# Reading a nanobody interface on a DUF1858 protein

The binder covers a largely helical surface of a DUF1858 domain-containing protein from Carnobacteriaceae, where methionines and phenylalanines lie among polar side chains. It is a nanobody, with binding loops CDR1, CDR2 and CDR3. All structures and binding changes here are computed predictions, not observations.

Target: MKEISLNDTVYDTVSKHPEVREVIVGLGFSPLRDDKMLQTAGRMMTLGKAAKQFGISYETIVTTMQNNGFQVKEKHL

Starting binder: QVQLQESGGGLVQAGGSLRLSCAASERLPDDFVMGWFRQGPGKEREFAAAIMIAFGMTYYADSVKGRFTISRDNDKNTVYLQMNSLKPDDTAVYYCAAGELVPDADPPSEEVYRYWGQGTQVTVSS

Structure prediction before any mutation:
Amino acid sequence: MKEISLNDTVYDTVSKHPEVREVIVGLGFSPLRDDKMLQTAGRMMTLGKAAKQFGISYETIVTTMQNNGFQVKEKHL
Amino acid sequence: QVQLQESGGGLVQAGGSLRLSCAASERLPDDFVMGWFRQGPGKEREFAAAIMIAFGMTYYADSVKGRFTISRDNDKNTVYLQMNSLKPDDTAVYYCAAGELVPDADPPSEEVYRYWGQGTQVTVSS
Repeated sequence: MKEISLNDTVYDTVSKHPEVREVIVGLGFSPLRDDKMLQTAGRMMTLGKAAKQFGISYETIVTTMQNNGFQVKEKHL
Repeated sequence: QVQLQESGGGLVQAGGSLRLSCAASERLPDDFVMGWFRQGPGKEREFAAAIMIAFGMTYYADSVKGRFTISRDNDKNTVYLQMNSLKPDDTAVYYCAAGELVPDADPPSEEVYRYWGQGTQVTVSS
């Protein structure tokens, strides 16, 4: 089972698991489909911070990641 | 070239609020960040707040977290700094700044910001 951390940058997460990019885009972060945006804004944000700021619940993130074959390391945001 | 114009500074009593505005002369690309820095009497200029254009991700200095809110009006190329619960220590010239994000950029660092406004004075009396 593949694992991600909500405390890693989005850039690092996608670098380790390229297939997760479209999962993150589907959570509402469609600009990250652009390589330039991933390499700039993606280095400045973590999935955890983005979720808190945009009101995406921990439960939604975990369910989405599990449905795509990823375990989430953290037990809360 | 991008020109930035601050407004909204002034004199306010401690505990009060002010809202600063920063208008950019043109729409900034999605890979830009805008921010506010401040320089108090006898102090070095320090980071206060920033917002990334693409996602609206915000960053705050610890000294202003919970009291200041940075926001943006996409239609007006304008960034705002809502300052609540103001303290005499918040007295400073507040500078609007903007810059292009590159890999490994750090929004609290002045080096990210190429364009700077002239500054607006905020004075908080006791």

Numbering runs sequentially along each chain, not by an antibody scheme. Every change is to the binder, and each round is compared with the reference, the best design so far.

## The surface around Thr40, Ala41 and Met44

Is E100K/P103Y better than, worse than or tied with the starting design?

Prediction: Worse, with no reliable pose. In CDR3, Glu100 forms a salt bridge with target Lys36, and Pro103 rests on target Thr40. Charge reversal or added bulk could each be responsible.

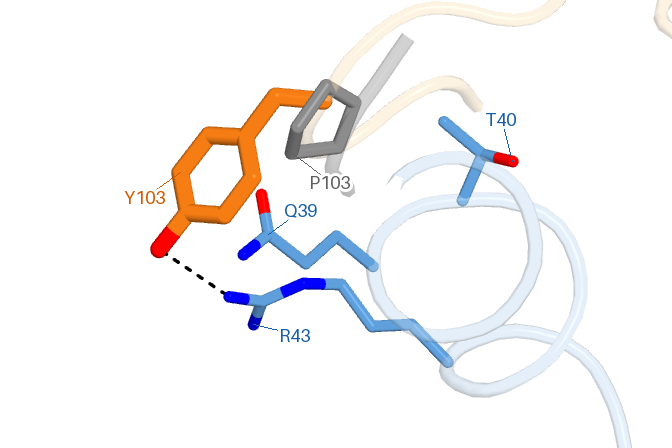
P103Y near target Gln39, Thr40 and Arg43, with the old side chain gray, the new one orange and the target blue. Only one of the repeated predictions is pictured each time, with dashes for its possible hydrogen bonds; only those that persist from model to model count as bonds in the text.

Would M52L raise or lower binding relative to the reference?

Prediction: Raise it, most likely. CDR2's Met52 touches target Ala41 and Met44; leucine keeps only Ala41, while binder Tyr59 gains contact with target Lys49. A shorter, less flexible hydrophobic side chain may fit more easily. This becomes the reference.

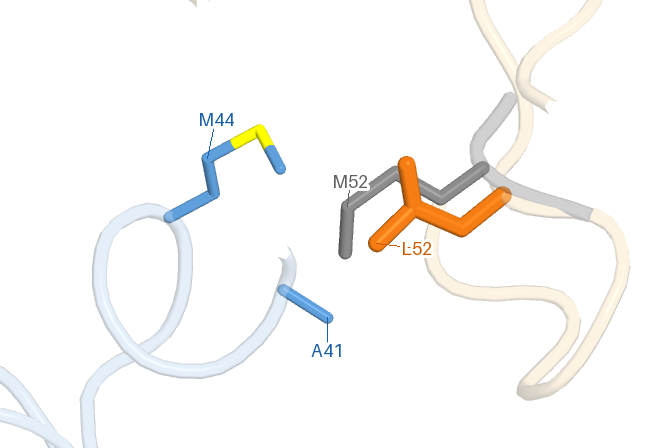
M52L beside target Ala41 and Met44.

What would you expect from L52Y/L101K?

Prediction: Expect much weaker binding, with no dependable pose. Leu52 lies against target Ala41, and CDR3's Leu101 against target Thr40 and Met44. A large ring may crowd this patch, or a charge may be hard to bury there.

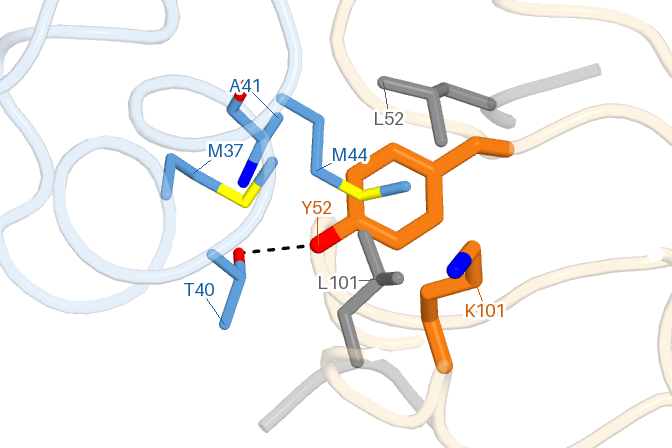
L52Y/L101K near target Met37, Thr40, Ala41 and Met44.

## CDR2 and the hydrophobic patch

Is A54V/G99A/V102A the better binder?

Prediction: Yes, better. Ala54 in CDR2 only grazes target Met37, whereas valine packs against both Pro31 and Met37, plausibly filling spare room. In CDR3, position 99 still makes no lasting contact, 102 stays marginal, and Leu101 gains target Ala41. All three carry forward, their separate effects unknown.

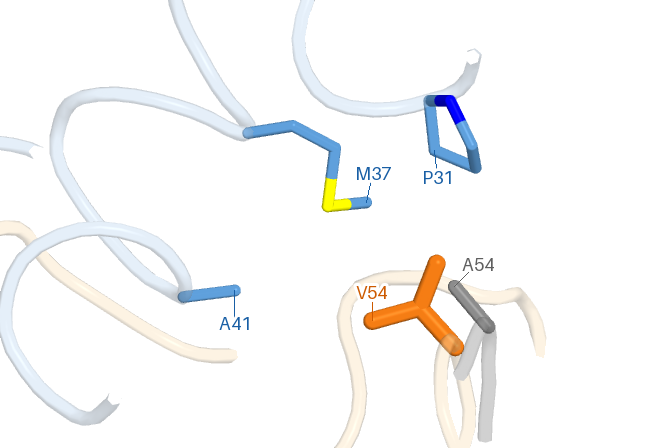
A54V beside target Pro31, Met37 and Ala41.

Could F55Y/P107Y give a tighter hold?

Prediction: No, a far looser one, with no settled pose. CDR2's Phe55 nestles among target Phe29, Pro31, Leu32, Ala41 and Met45, where a hydroxyl may be costly to bury. Replacing CDR3's Pro107, which touches target Met44, could also contribute.

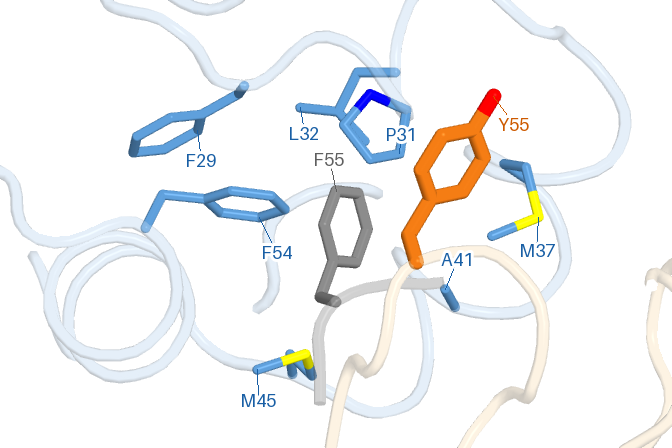
F55Y among target Phe29, Pro31, Leu32, Ala41 and Met45.

## The Met44 and Lys49 side

Does Y59L/A105L come out better, worse or tied?

Prediction: Far worse, and the pose is uncertain. CDR2's Tyr59 hydrogen-bonds to the backbone of target Met44 and lies against Met44 and Lys49, while CDR3's Ala105 only brushes Met44. Leucine at 59 offers neither the hydroxyl nor the flat ring, a possible cause.

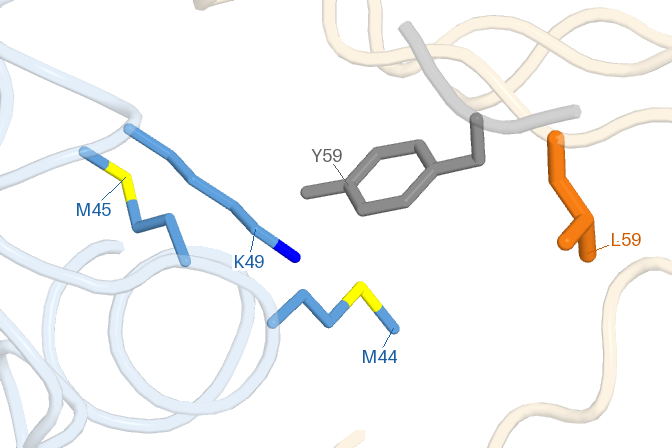
Y59L near target Met44, Met45 and Lys49.

Would D30L/Y59S/L101F raise or lower binding?

Prediction: Lower it sharply, leaving no trustworthy pose. CDR1's Asp30 hardly reaches target Met37, so the other changes seem likelier causes. Serine removes the ring at 59, and phenylalanine may overfill Leu101's place against target Thr40, Ala41 and Met44.

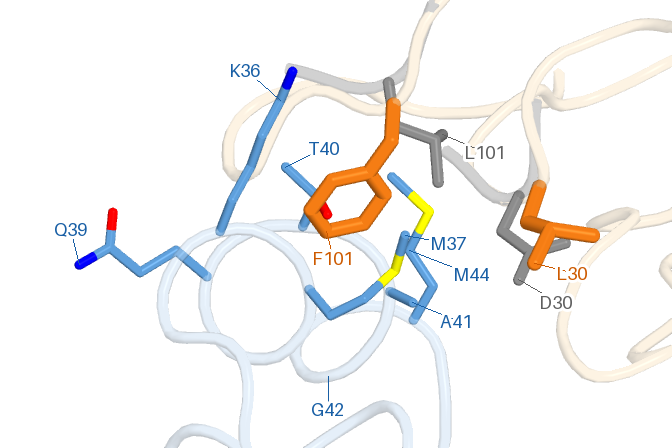
D30L/L101F overlaid on the reference pose, near target Lys36, Met37, Thr40 and Met44.

What should P107L/P108Y do to binding?

Prediction: Expect it to strengthen. Leu107 touches target Met44 as proline does, and neither residue at 108 holds a contact. Removing two prolines may let CDR3 settle differently, but the contacts do not explain the gain. Both changes join the reference.

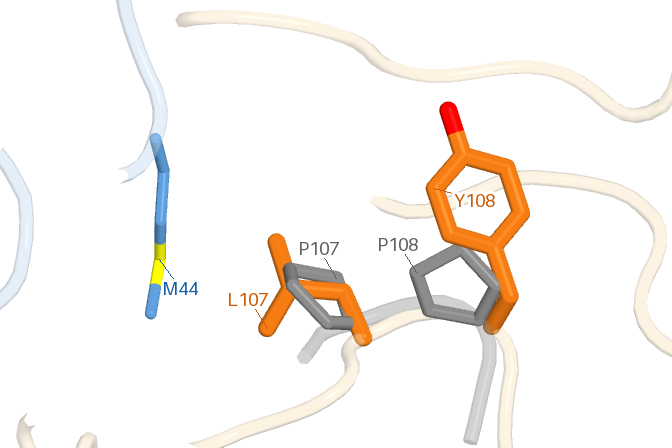
P107L/P108Y near target Met44.

Is L52I/G56K a better binder than the reference?

Prediction: No, far worse. In the current reference, Leu52 touches target Ala41 and Met44; isoleucine loses Ala41. Lys56 keeps glycine's backbone hydrogen bond to target Gln53, and binder Asp31 gains target Met37. Isoleucine's earlier branching may fit poorly, or CDR2 may need glycine's flexibility.

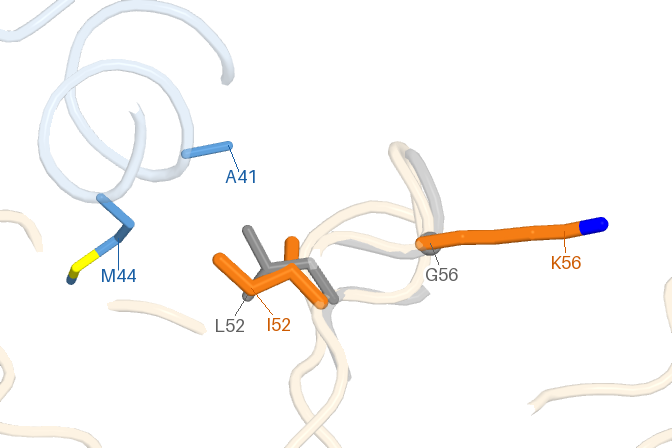
L52I/G56K with target Ala41 and Met44.

Could Y59W/A105L tighten the hold?

Prediction: Yes, a tighter hold, and both changes are kept. Trp59 still lies against target Met44 and Lys49 but gives up tyrosine's hydrogen bond, while Leu105 has no steady contact. Binder Leu52 loses target Met44, and Gly56 its bond to Gln53. Since A105L also accompanies Y59L earlier, the contrast suggests that an aromatic face at 59 matters, although the reference has changed in between.

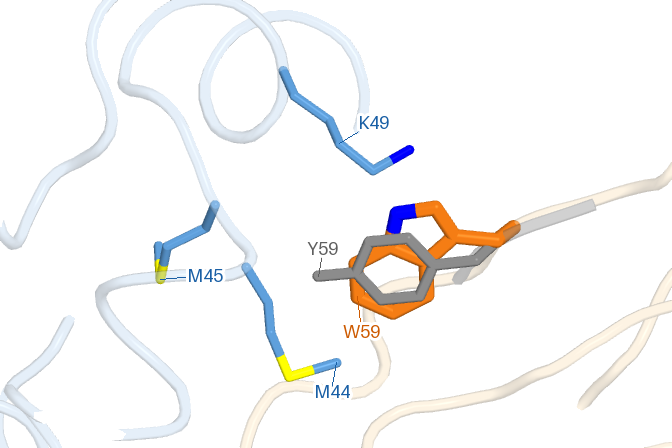
Y59W beside target Met44, Met45 and Lys49.

## CDR3 and the interface margins

Is L101F/P103G/L107Y better, worse or a tie?

Prediction: Far worse, with no convincing pose. Leu101 covers target Thr40, Ala41 and Met44, Pro103 meets Thr40 and Arg43, and Leu107 meets Met44. Larger rings may crowd these contacts, while glycine may slacken the loop.

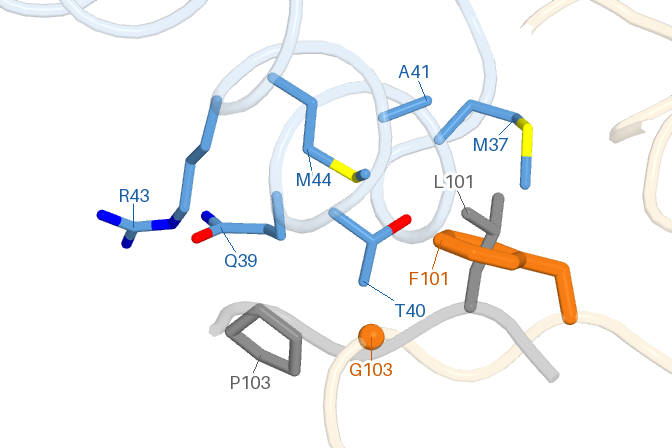
L101F/P103G near target Thr40, Ala41, Arg43 and Met44.

Would L28I/V112D raise or lower binding?

Prediction: Raise it, most likely, so both carry forward. Neither position 28 in CDR1 nor 112 in CDR3 steadily touches the target, before or after. The contacts leave this gain unexplained.

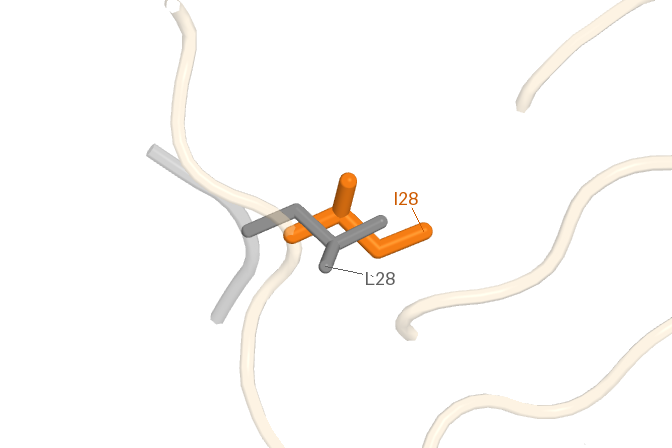
L28I, with no target residue close enough to draw.

What would you expect of W59Y/L105N?

Prediction: Expect weaker binding. Tyr59 restores the hydrogen bond to target Met44's backbone and keeps Lys49, but loses packing against Met44, as does binder Val33. Position 105 stays marginal. Binder Leu52 and Phe55 regain target Met44 and Ala41, respectively. Tryptophan's broader face may be worth more than the bond, though L105N could contribute.

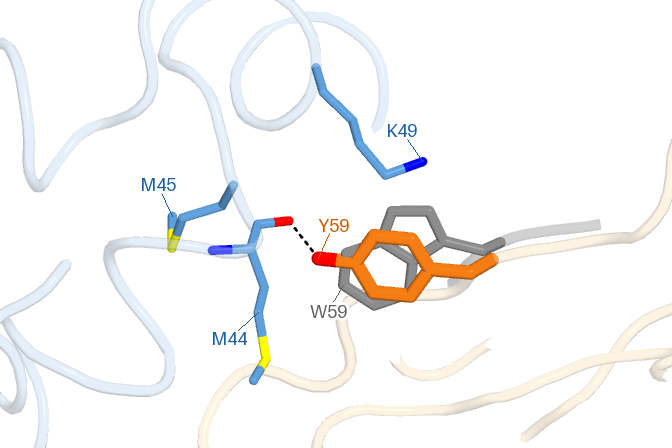
W59Y beside target Met44, Met45 and Lys49.

Is V33K/P103E the better binder?

Prediction: No, worse. CDR1's Val33 packs against target Met44, a contact lysine loses. Glu103 trades proline's packing on target Thr40 and Arg43 for Gln39 contact and a salt bridge to Arg43. Binder Leu52 gains target Met44, while Met57 loses Phe54. The new charge pair apparently cannot offset the losses.

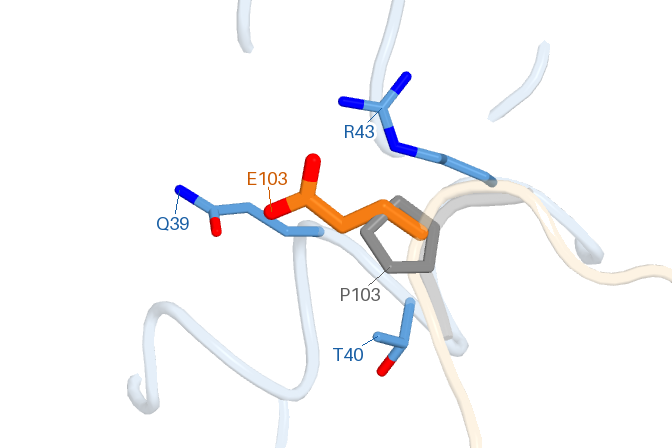
P103E near target Gln39, Thr40 and Arg43.

## Position 56 and the central contacts

Could F55D/G56S/T58N make the hold tighter?

Prediction: No, much looser, without a reliable pose. Aspartate puts a charge where Phe55 meets hydrophobic target residues, a likely penalty. Gly56, which skims target Gln53 and Phe54, also changes, as does Thr58, which hydrogen-bonds to target Lys49 and Gln53.

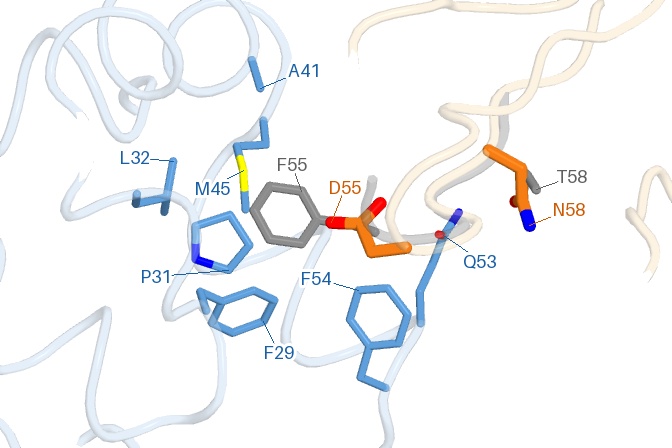
F55D/T58N overlaid on the reference pose, near target Phe29, Leu32, Met45 and Gln53.

Is G56R/L101R better, worse or tied?

Prediction: Far worse. Arg56 only grazes target Gln53, and Arg101 keeps Thr40 but loses leucine's Ala41 and Met44. Binder Trp59 also loses target Met44, and Pro103 loses Thr40. Fresh contacts from binder Asp31, Phe55 and Leu105 evidently fall short. Long, charged side chains probably suit these sites poorly.

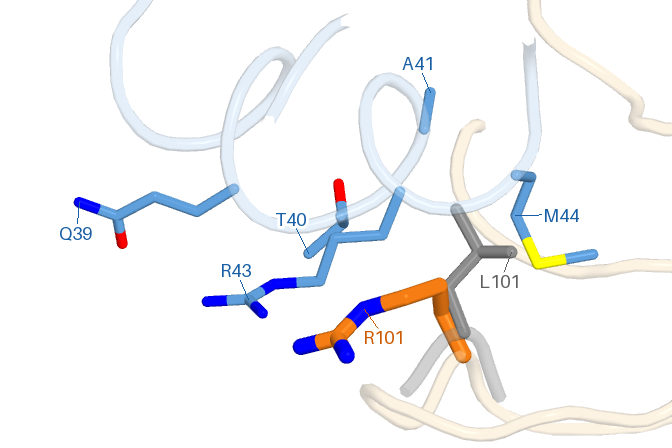
L101R near target Thr40, Ala41 and Met44, with the reference binder overlaid on the variant's pose.

## What the target wants

The best design is the reference established by L28I/V112D. It is predicted to bind far better than the start, with a confidently modelled interface.

Final binder: QVQLQESGGGLVQAGGSLRLSCAASERIPDDFVMGWFRQGPGKEREFAAAILIVFGMTWYADSVKGRFTISRDNDKNTVYLQMNSLKPDDTAVYYCAAAELAPDLDLYSEEDYRYWGQGTQVTVSS

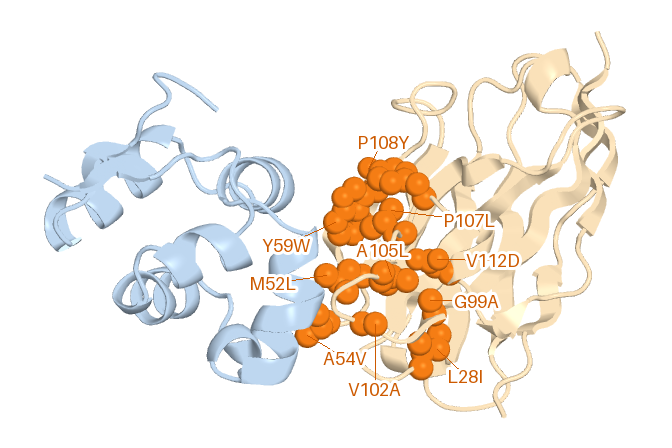
The final complex, with the target pale blue, the binder pale orange and side chains that differ from the start as orange spheres.

The predictions favor a mostly hydrophobic interface. In CDR2, that means Leu52 against target Ala41, Val54 against Pro31 and Met37, and Phe55 among Phe29, Pro31, Leu32 and Met45. Binder Met57 spans target Met45, Lys49, Ala50 and Phe54, while Thr58 supplies hydrogen bonds to Lys49 and Gln53.

Target Met44 is the hub, surrounded by binder Val33, Leu101, Leu107 and Trp59. The favored side chains are aliphatic at the first three and broadly aromatic at 59, with glycine retained at 56 and proline at 103.

The predictions argue against charges at 33, 55, 56 and 101, larger rings at 52, 101 and 107, a hydroxyl on Phe55, and nonaromatic residues at 59. These cautions all come from combined changes, so each remains an inference.